# Antibody substitutions against exodeoxyribonuclease 7 small subunit

Target, the Bacillota exodeoxyribonuclease 7 small subunit: MKKGMTFEESIARLEEIVAALDEEALSLEEGLKLYEEGVKLADACGKTLENARLKLETLSPQAQQPADGQKE

Starting Fv, numbered sequentially along each chain: VH: QVQLVQSGGGVVQPGRSLKLSCLASGYKFTSYAMNWVKQRPGRGLEWIGRIAPLSGITHYNQDFKDRFTISRDKSKNTLYLQMNSLRPEDTAVYYCARLSIRSLSDWGQGTLVTVSS VL: DIQMTQSPSTLSASVGDRVTITCKASENIDDDLSWYQQKPGKAPKLLIYGASKLQTGVPSRFSGSGSGTDFTLTISSLQPDDFATYYCGQYDPLSWTFGQGTKVEVK

Structure prediction before any mutation:
């Protein structure tokens, strides 16, 4: 896993891995190596998205109001 | 069978622009990163950059990023290299190449670009 | 940036010789190394990927070995068709770095 990859770069690499796993005649060893890399990238992307979501919630908590009881 | 057929080269004057094409067939174009590689006469291989054809996300060798742009047309299965402000040191054969697993498994035939007065 | 250094730059050999070309990476690249053959006027051709895996259609006299920083391409018995220039290439998921090339020529 290359250090310092951006979210966009990670997605581009995931696209390459998915294509290789889906379309190439791979040995078991090659497939497992790509699968392991893909899982790590997907986990990192998920964590990046969750951190971004949490940061957005802390910046604008007052903009999220419940709709409960306002339209009866 | 994967085929990459290149076109668009020629002789141009310094300061001019040129757009190279690479027509892909025999595989799903949007599934594989595509690359451009430069080779000056009698010299080695120099990577220019890559594009993920589905998203269009690019990454460049720093030496080329300000004058060269990689693009593609998904509907035509065609990769492009736009070269601006051409200099005599840009005289080279330019190859397109497809990234397979972790290697450049398929190469176009090369396109000669000559930049001279 | 990772640098790839090939040696020798030029190698003189006869048909039947065992030819060995080395490639050194400036830092650990695991097995993300491939070898390419190029004849004059032709595009490079992939020979070896993953440091040691033989590409389909490549004669078995070609083999690759190594991992980490030190890699070797071996031609077990040189044939007339094998006089060419050989490049190692390192894959970084976003980029490529090539060695400067090794020309294998007739002794």
């Amino acid at each position: 896993m290359k250090k310092g990859m951006t979210f966009e770069e990670s997605i581009a690499r995931l696209e390459e891995i998915v294509a290789a796993l889906d379309e190439e005649a791979l040995s078991l060893e090659e497939g497992l190596k790509l699968y392991e890399e893909g899982v790590k990238l997907a986990d990192a992307c998920g964590k990046t998205l969750e951190n971004a979501r949490l940061k957005l919630e802390t910046l604008s908590p007052q903009a999220q109001q419940p709709a409960d009881g306002q339209k009866e | 069978q994967v085929q990459l057929v290149q076109s668009g080269g020629g002789v141009v004057q310094p300061g001019r622009s040129l757009k190279l094409s690479c027509l892909a067939s025999g595989y799903k174009f949007t599934s594989y990163a595509m690359n451009w590689v430069k080779q000056r006469p009698g010299r080695g291989l120099e990577w220019i950059g890559r594009i993920a054809p589905l998203s269009g996300i690019t990454h460049y060798n720093q030496d080329f990023k300000d004058r060269f742009t990689i693009s593609r047309d998904k509907s035509k299965n065609t990769l492009y290299l736009q070269m601006n402000s051409l200099r005599p040191e840009d005289t080279a054969v330019y190859y397109c190449a497809r990234l397979s697993i972790r290697s450049l498994s398929d190469w176009g035939q090369g396109t000669l670009v000559t930049v001279s007065s | 940036d990772i640098q790839m250094t090939q040696s020798p730059s030029t190698l003189s050999a006869s048909v039947g010789d065992r030819v060995t070309i080395t490639c050194k990476a400036s830092e650990n690249i695991d097995d993300d190394l491939s070898w390419y053959q190029q004849k004059p006027g032709k595009a490079p051709k992939l020979l070896i990927y993953g440091a040691s895996k033989l590409q389909t259609g490549v004669p078995s006299r070609f083999s690759g070995s190594g991992s980490g920083t030190d890699f070797t391409l071996t031609i077990s018995s040189l044939q007339p068709d094998d006089f060419a220039t050989y490049y190692c290439g390192q894959y970084d998921p976003l980029s490529w770095t090539f060695g400067q090339g090794t020309k294998v020529e007739v002794k």

Nothing here is measured experimentally; all structures and binding effects are computational predictions.

## VH L99F and VL L94P

Would VH L99F with VL L94P tighten or loosen the grip on the target? Loosen it, the prediction says, relative to the parent (the best design so far, here the starting Fv).

VL L94 in CDR-L3 rests against target E9, while VH L99 in CDR-H3 makes no lasting contact. The variant has no reliable pose, but proline may alter the loop's shape.

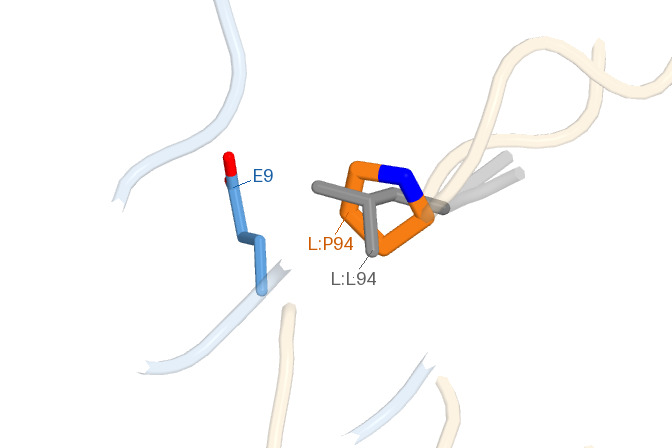
VL L94P beside target E9, with the old side chain gray, the new one orange and target residues blue. In every panel, a dashed line is a polar contact in that particular model; only those that persist from model to model count as bonds in the text.

## VH L54N, L99I, I101E and VL D92E

Would you expect VH L54N, L99I and I101E with VL D92E to help engagement? No, they should hinder it.

In the parent, VH L54 grazes target E15, VH I101 lies against target L26 and E30, and VL D92 meets target K2. The new pose is uncertain, though a glutamate near E30 plausibly brings repulsion.

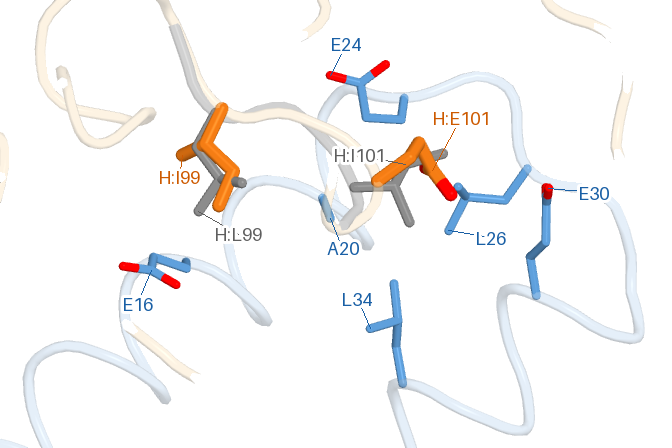
VH I101E and L99I, overlaid on the parent's pose, with target E16, E24, L26 and E30.

## VH Y32N, S100N and VL L94H

Are VH Y32N, S100N and VL L94H together beneficial, detrimental or neutral? Strongly detrimental, by prediction.

VH Y32 hydrogen-bonds to target E23 and E24, and VH S100 to E24. Asparagine can donate hydrogen bonds too, but perhaps not with the same geometry. No dependable pose emerges to check this.

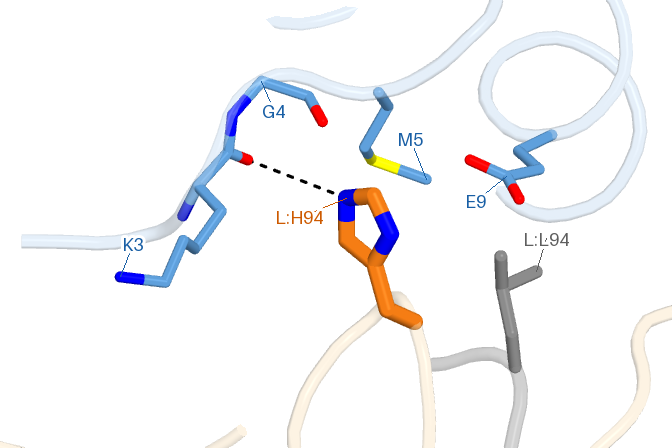
VL L94H with target K3, G4, M5 and E9.

## VH S31H, S55K and VL P93E

Which way does binding move with VH S31H, S55K and VL P93E? Essentially neither way in the model, so the parent stays.

VH K55 forms a salt bridge with target E15, which serine only brushed. VH H31 trades a hydrogen bond to target E23 for contact with A19, and VL residue 93 moves from target K2 to M5. Elsewhere, the VH I101 backbone bonds to target R13, but VH R102 loses its bridge to target E37. Gains and losses may cancel.

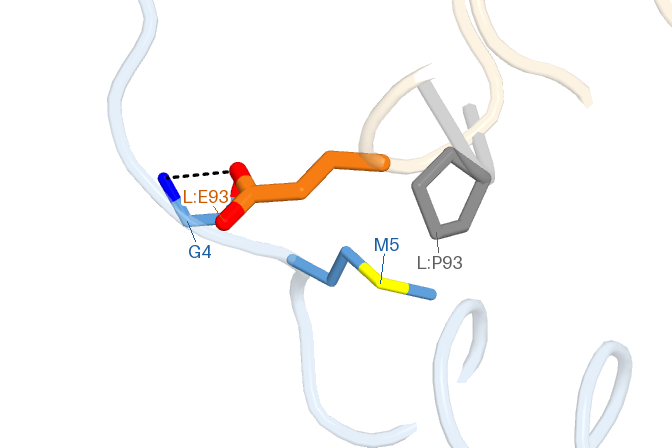
VL P93E with target G4 and M5, the parent overlaid on the new pose.

## VH K28F, L54F, S55R and VL L94I

Would VH K28F, L54F and S55R with VL L94I tighten or loosen the grip? The expected grip is looser.

VH K28 sits at the edge of target E23, and VH L54 and S55 skim target E15. These light contacts do not explain the loss, and the variant cannot be placed with confidence.

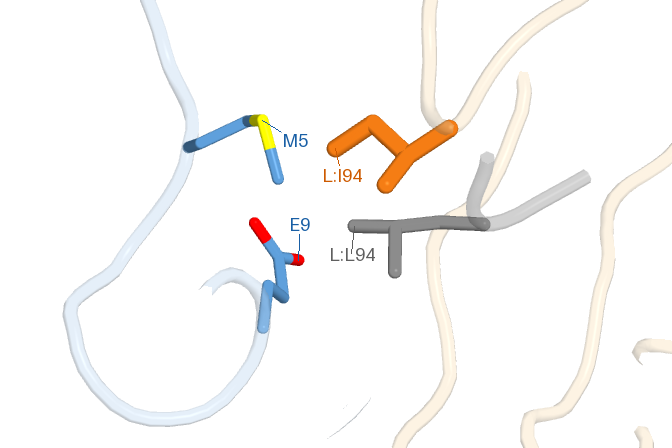
VL L94I with target M5 and E9.

## VH A33Q and L54G

Should VH A33Q and L54G help the binder engage? No, they should hinder it severely.

VH A33 and L54 only just reach target E16 and E15, respectively. Glutamine might crowd the site, while glycine removes a side chain and adds flexibility to CDR-H2. Without a trustworthy pose, both remain guesses.

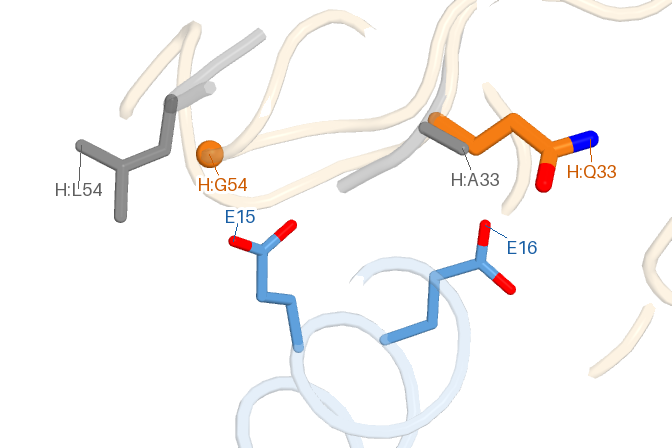
VH A33Q and L54G with target E15 and E16.

## VH A52K, R102E and VL P93F

Which label fits VH A52K, R102E and VL P93F: beneficial, detrimental or neutral? Detrimental, with a large predicted loss.

VH A52 grazes target A12, and VL P93 leans on target K2. VH R102 bridges to target E37 despite the nearby positive charges of R13 and K33. Glutamate could suit those two but would give up the bridge; the actual arrangement is unresolved.

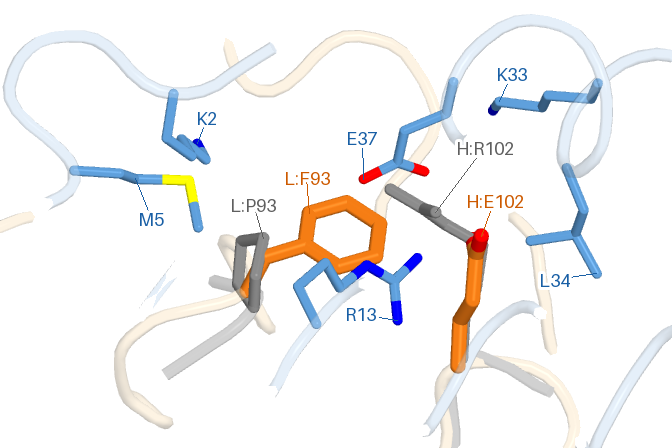
VL P93F and VH R102E, overlaid on the parent's pose, with target K2, R13, K33 and E37.

## VH S31D and VL L94I

In which direction do VH S31D and VL L94I shift binding? Downward, as computed.

The pose becomes uncertain. Aspartate replaces a hydrogen-bond partner of target E23 with a like charge, a plausible penalty. However, VL L94I, beside target E9, has now appeared in two losing variants and could share responsibility.

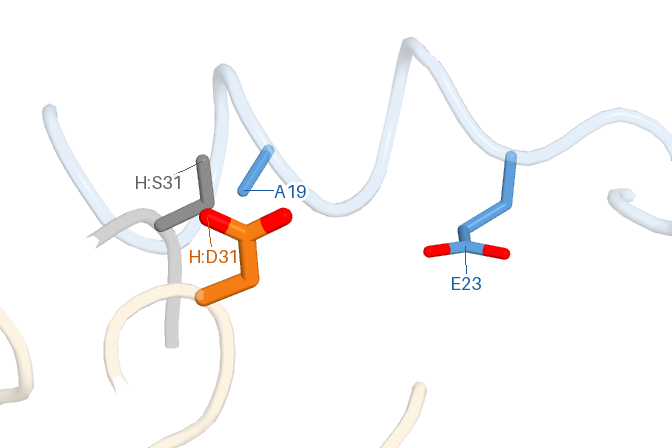
VH S31D with target A19 and E23.

## VH S55V, L99T and VL P93L

Would VH S55V, L99T and VL P93L tighten or loosen the grip? Loosen it greatly, according to the model.

Valine removes a hydroxyl near target E15, and leucine replaces the proline against target K2. No convincing pose results. Proline itself seems dispensable, since the VL P93E variant holds level.

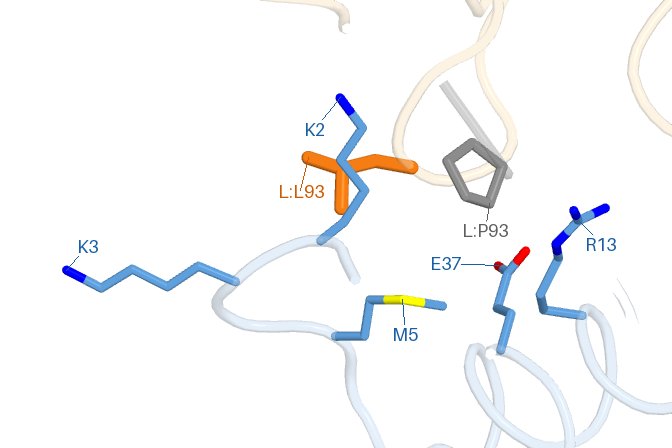
VL P93L, overlaid on the parent's pose, with target K2, M5 and R13.

## VH R102K, VL D31Y and P93W

Would you expect VH R102K with VL D31Y and P93W to help? No, engagement should suffer badly.

Lysine preserves the charge facing target E37, but tyrosine cannot reproduce the salt bridge from VL D31 to target K33. The pose is unreliable. All three variants with a large hydrophobic residue at VL 93 fare poorly, hinting that it fits badly there.

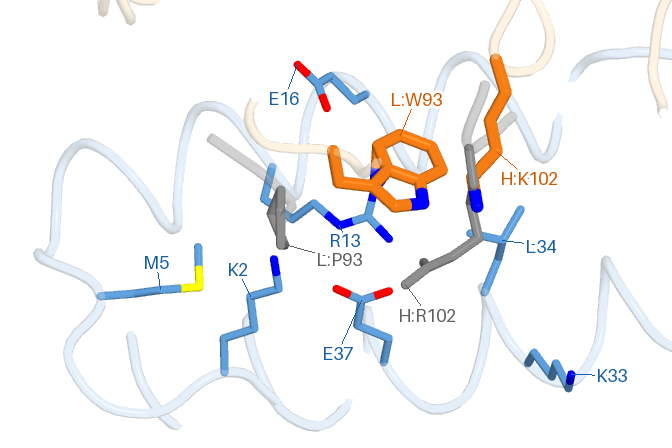
VL P93W and VH R102K with target K2, M5, R13, K33 and E37.

## VH A52L, L54I, I101K and R102K

Are VH A52L, L54I, I101K and R102K beneficial, detrimental or neutral? Beneficial, in the prediction, and this variant becomes the parent.

The pose shifts. In CDR-H2, VH L52 now lies against target A12 and E15. VH I54 covers target E15, V18 and A19, and its backbone bonds to E15. Nonpolar side chains plausibly suit this helix face, including glutamate's hydrocarbon stem.

In CDR-H3, VH K101 replaces nonpolar contact with a salt bridge to target E30. VH K102 keeps the target E37 bridge and remains near R13, but no longer sits close to K33. VH K28 gains a bridge to target D22, while VL D31 loses its own to target K33. No substitution can be credited alone.

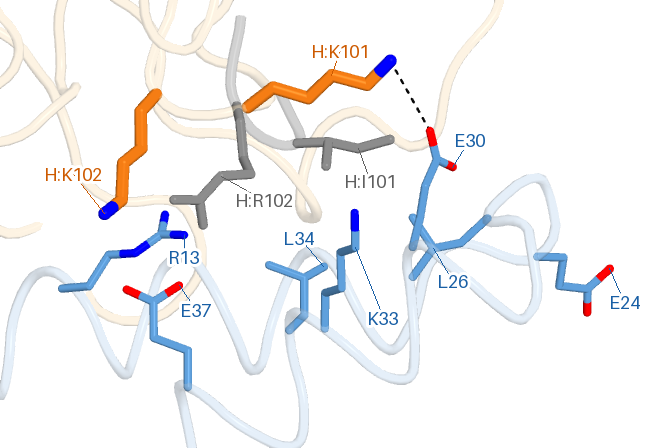
VH R102K and I101K with target R13, E30, K33 and E37.

## VH I57T and S100R

Which way does binding go with VH I57T and S100R? Upward in the calculation, and both carry forward.

Neither position holds a steady contact in the parent, and VH T57 still makes none. VH R100 adds a second salt bridge to target E30, the likeliest source of the gain. VH K28 also settles against target D22 and E23, although VH L52 and P53 lose some packing.

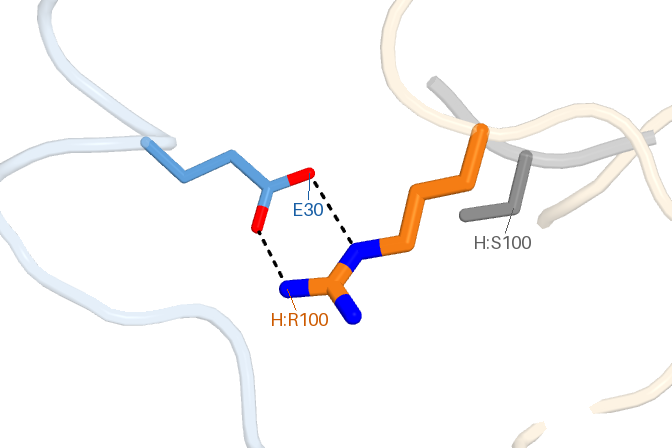
VH S100R with target E30.

## VH S31A and VL D32Y

Would VH S31A with VL D32Y tighten or loosen the grip? It is predicted to loosen, so the parent stays.

VH A31 keeps the backbone bond to target A20 and touches E23, but loses serine's hydrogen bond to the A19 backbone. VL Y32 packs against target K2, which aspartate only grazed, and VH K28 loses a bridge to target E24. The added packing apparently cannot repay the lost polar contacts.

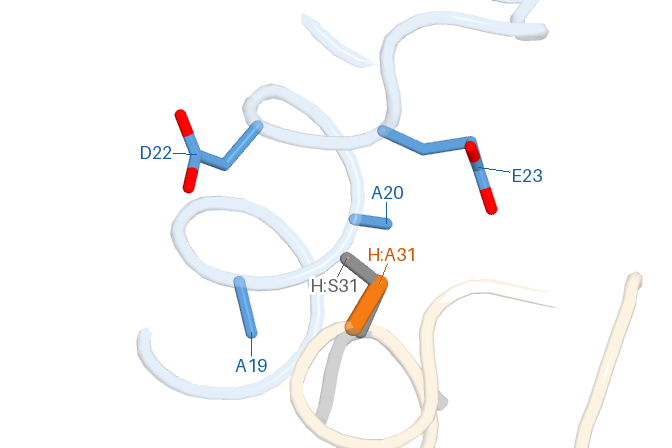
VH S31A with target A19, A20, D22 and E23.

## VH L52N and VL D30R

Should VH L52N and VL D30R help engagement? No, they should hinder it sharply.

VH L52 rests on target E15, and VL D30 hydrogen-bonds to the backbone of target K2 and K3. Asparagine offers less nonpolar surface, and arginine would bring positive charge toward those lysines. Either could matter, as no clear pose remains.

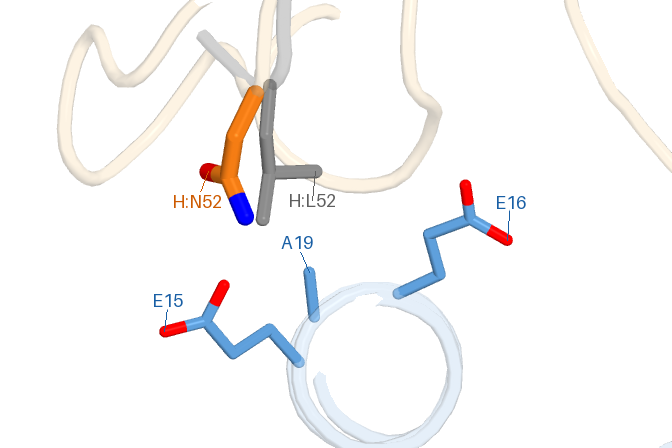
VH L52N, overlaid on the parent's pose, with target E15, E16 and A19.

## VH L52V, VL D30N, Y91F and D92L

Are VH L52V with VL D30N, Y91F and D92L beneficial, detrimental or neutral? Highly detrimental, as modelled.

Valine shortens the side chain against target E15. VL Y91F removes the hydroxyl that bonds to target E16. VL D30N and D92L strip two negative charges from around target K2, including D92's salt bridge. The pose is doubtful, so these losses cannot be weighed separately.

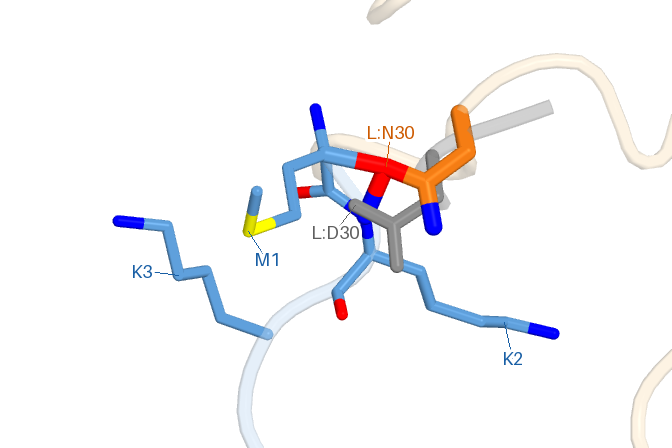
VL D30N with target M1, K2 and K3.

## VH Y32H, T58I and VL W96F

In which direction do VH Y32H, T58I and VL W96F move binding? Upward, by prediction, and all three are kept.

VH H32 hydrogen-bonds to target E23, where the parent's tyrosine only packed. VH I58 and VL F96, like their predecessors, make no lasting contact, though indirect effects are possible. VH L52 and P53 regain packing on target A12 and E15, while VH K28 gives up several contacts.

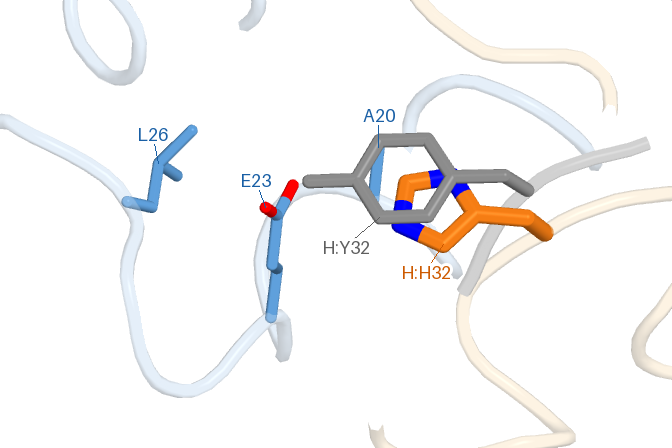
VH Y32H with target A20, E23 and L26.

## What the target asks of a binder

The best design overall, with a confidently modelled interface and far better predicted binding than the start, is: VH: QVQLVQSGGGVVQPGRSLKLSCLASGYKFTSHAMNWVKQRPGRGLEWIGRILPISGTIHYNQDFKDRFTISRDKSKNTLYLQMNSLRPEDTAVYYCARLRKKSLSDWGQGTLVTVSS VL: DIQMTQSPSTLSASVGDRVTITCKASENIDDDLSWYQQKPGKAPKLLIYGASKLQTGVPSRFSGSGSGTDFTLTISSLQPDDFATYYCGQYDPLSFTFGQGTKVEVK

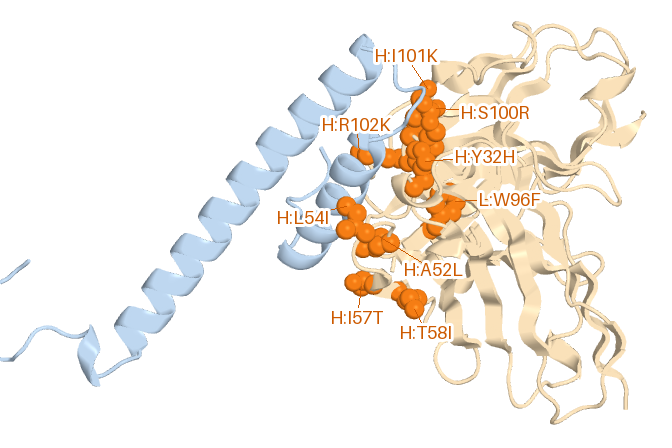
The final complex, with the target pale blue, the binder pale orange and substituted side chains as orange spheres.

The predictions favor matching each patch of the target, although every substitution here is tested in combination. Positive side chains suit its acidic residues: VH R100 pairs with target E23 and E30, VH K101 with E30, VH K102 with E37, and VH K28 with D22. The helix face from target A12 to A19 takes nonpolar packing from VH L52, P53 and I54.

Hydrogen bonds come from VH S31 to the target A20 backbone, VH H32 to target E23, VH S55 to target E15, and VL Y91 to target E16. Target K2 is met by acidic VL D30 and D32, while VL P93 and L94 cover the region around target M5, E8 and E9.

The predictions argue, tentatively, against acidic residues at VH 31, 101 or 102, large hydrophobic residues at VL 93, replacing VH L52, VH L99 or VL L94, and removing negative charge near target K2.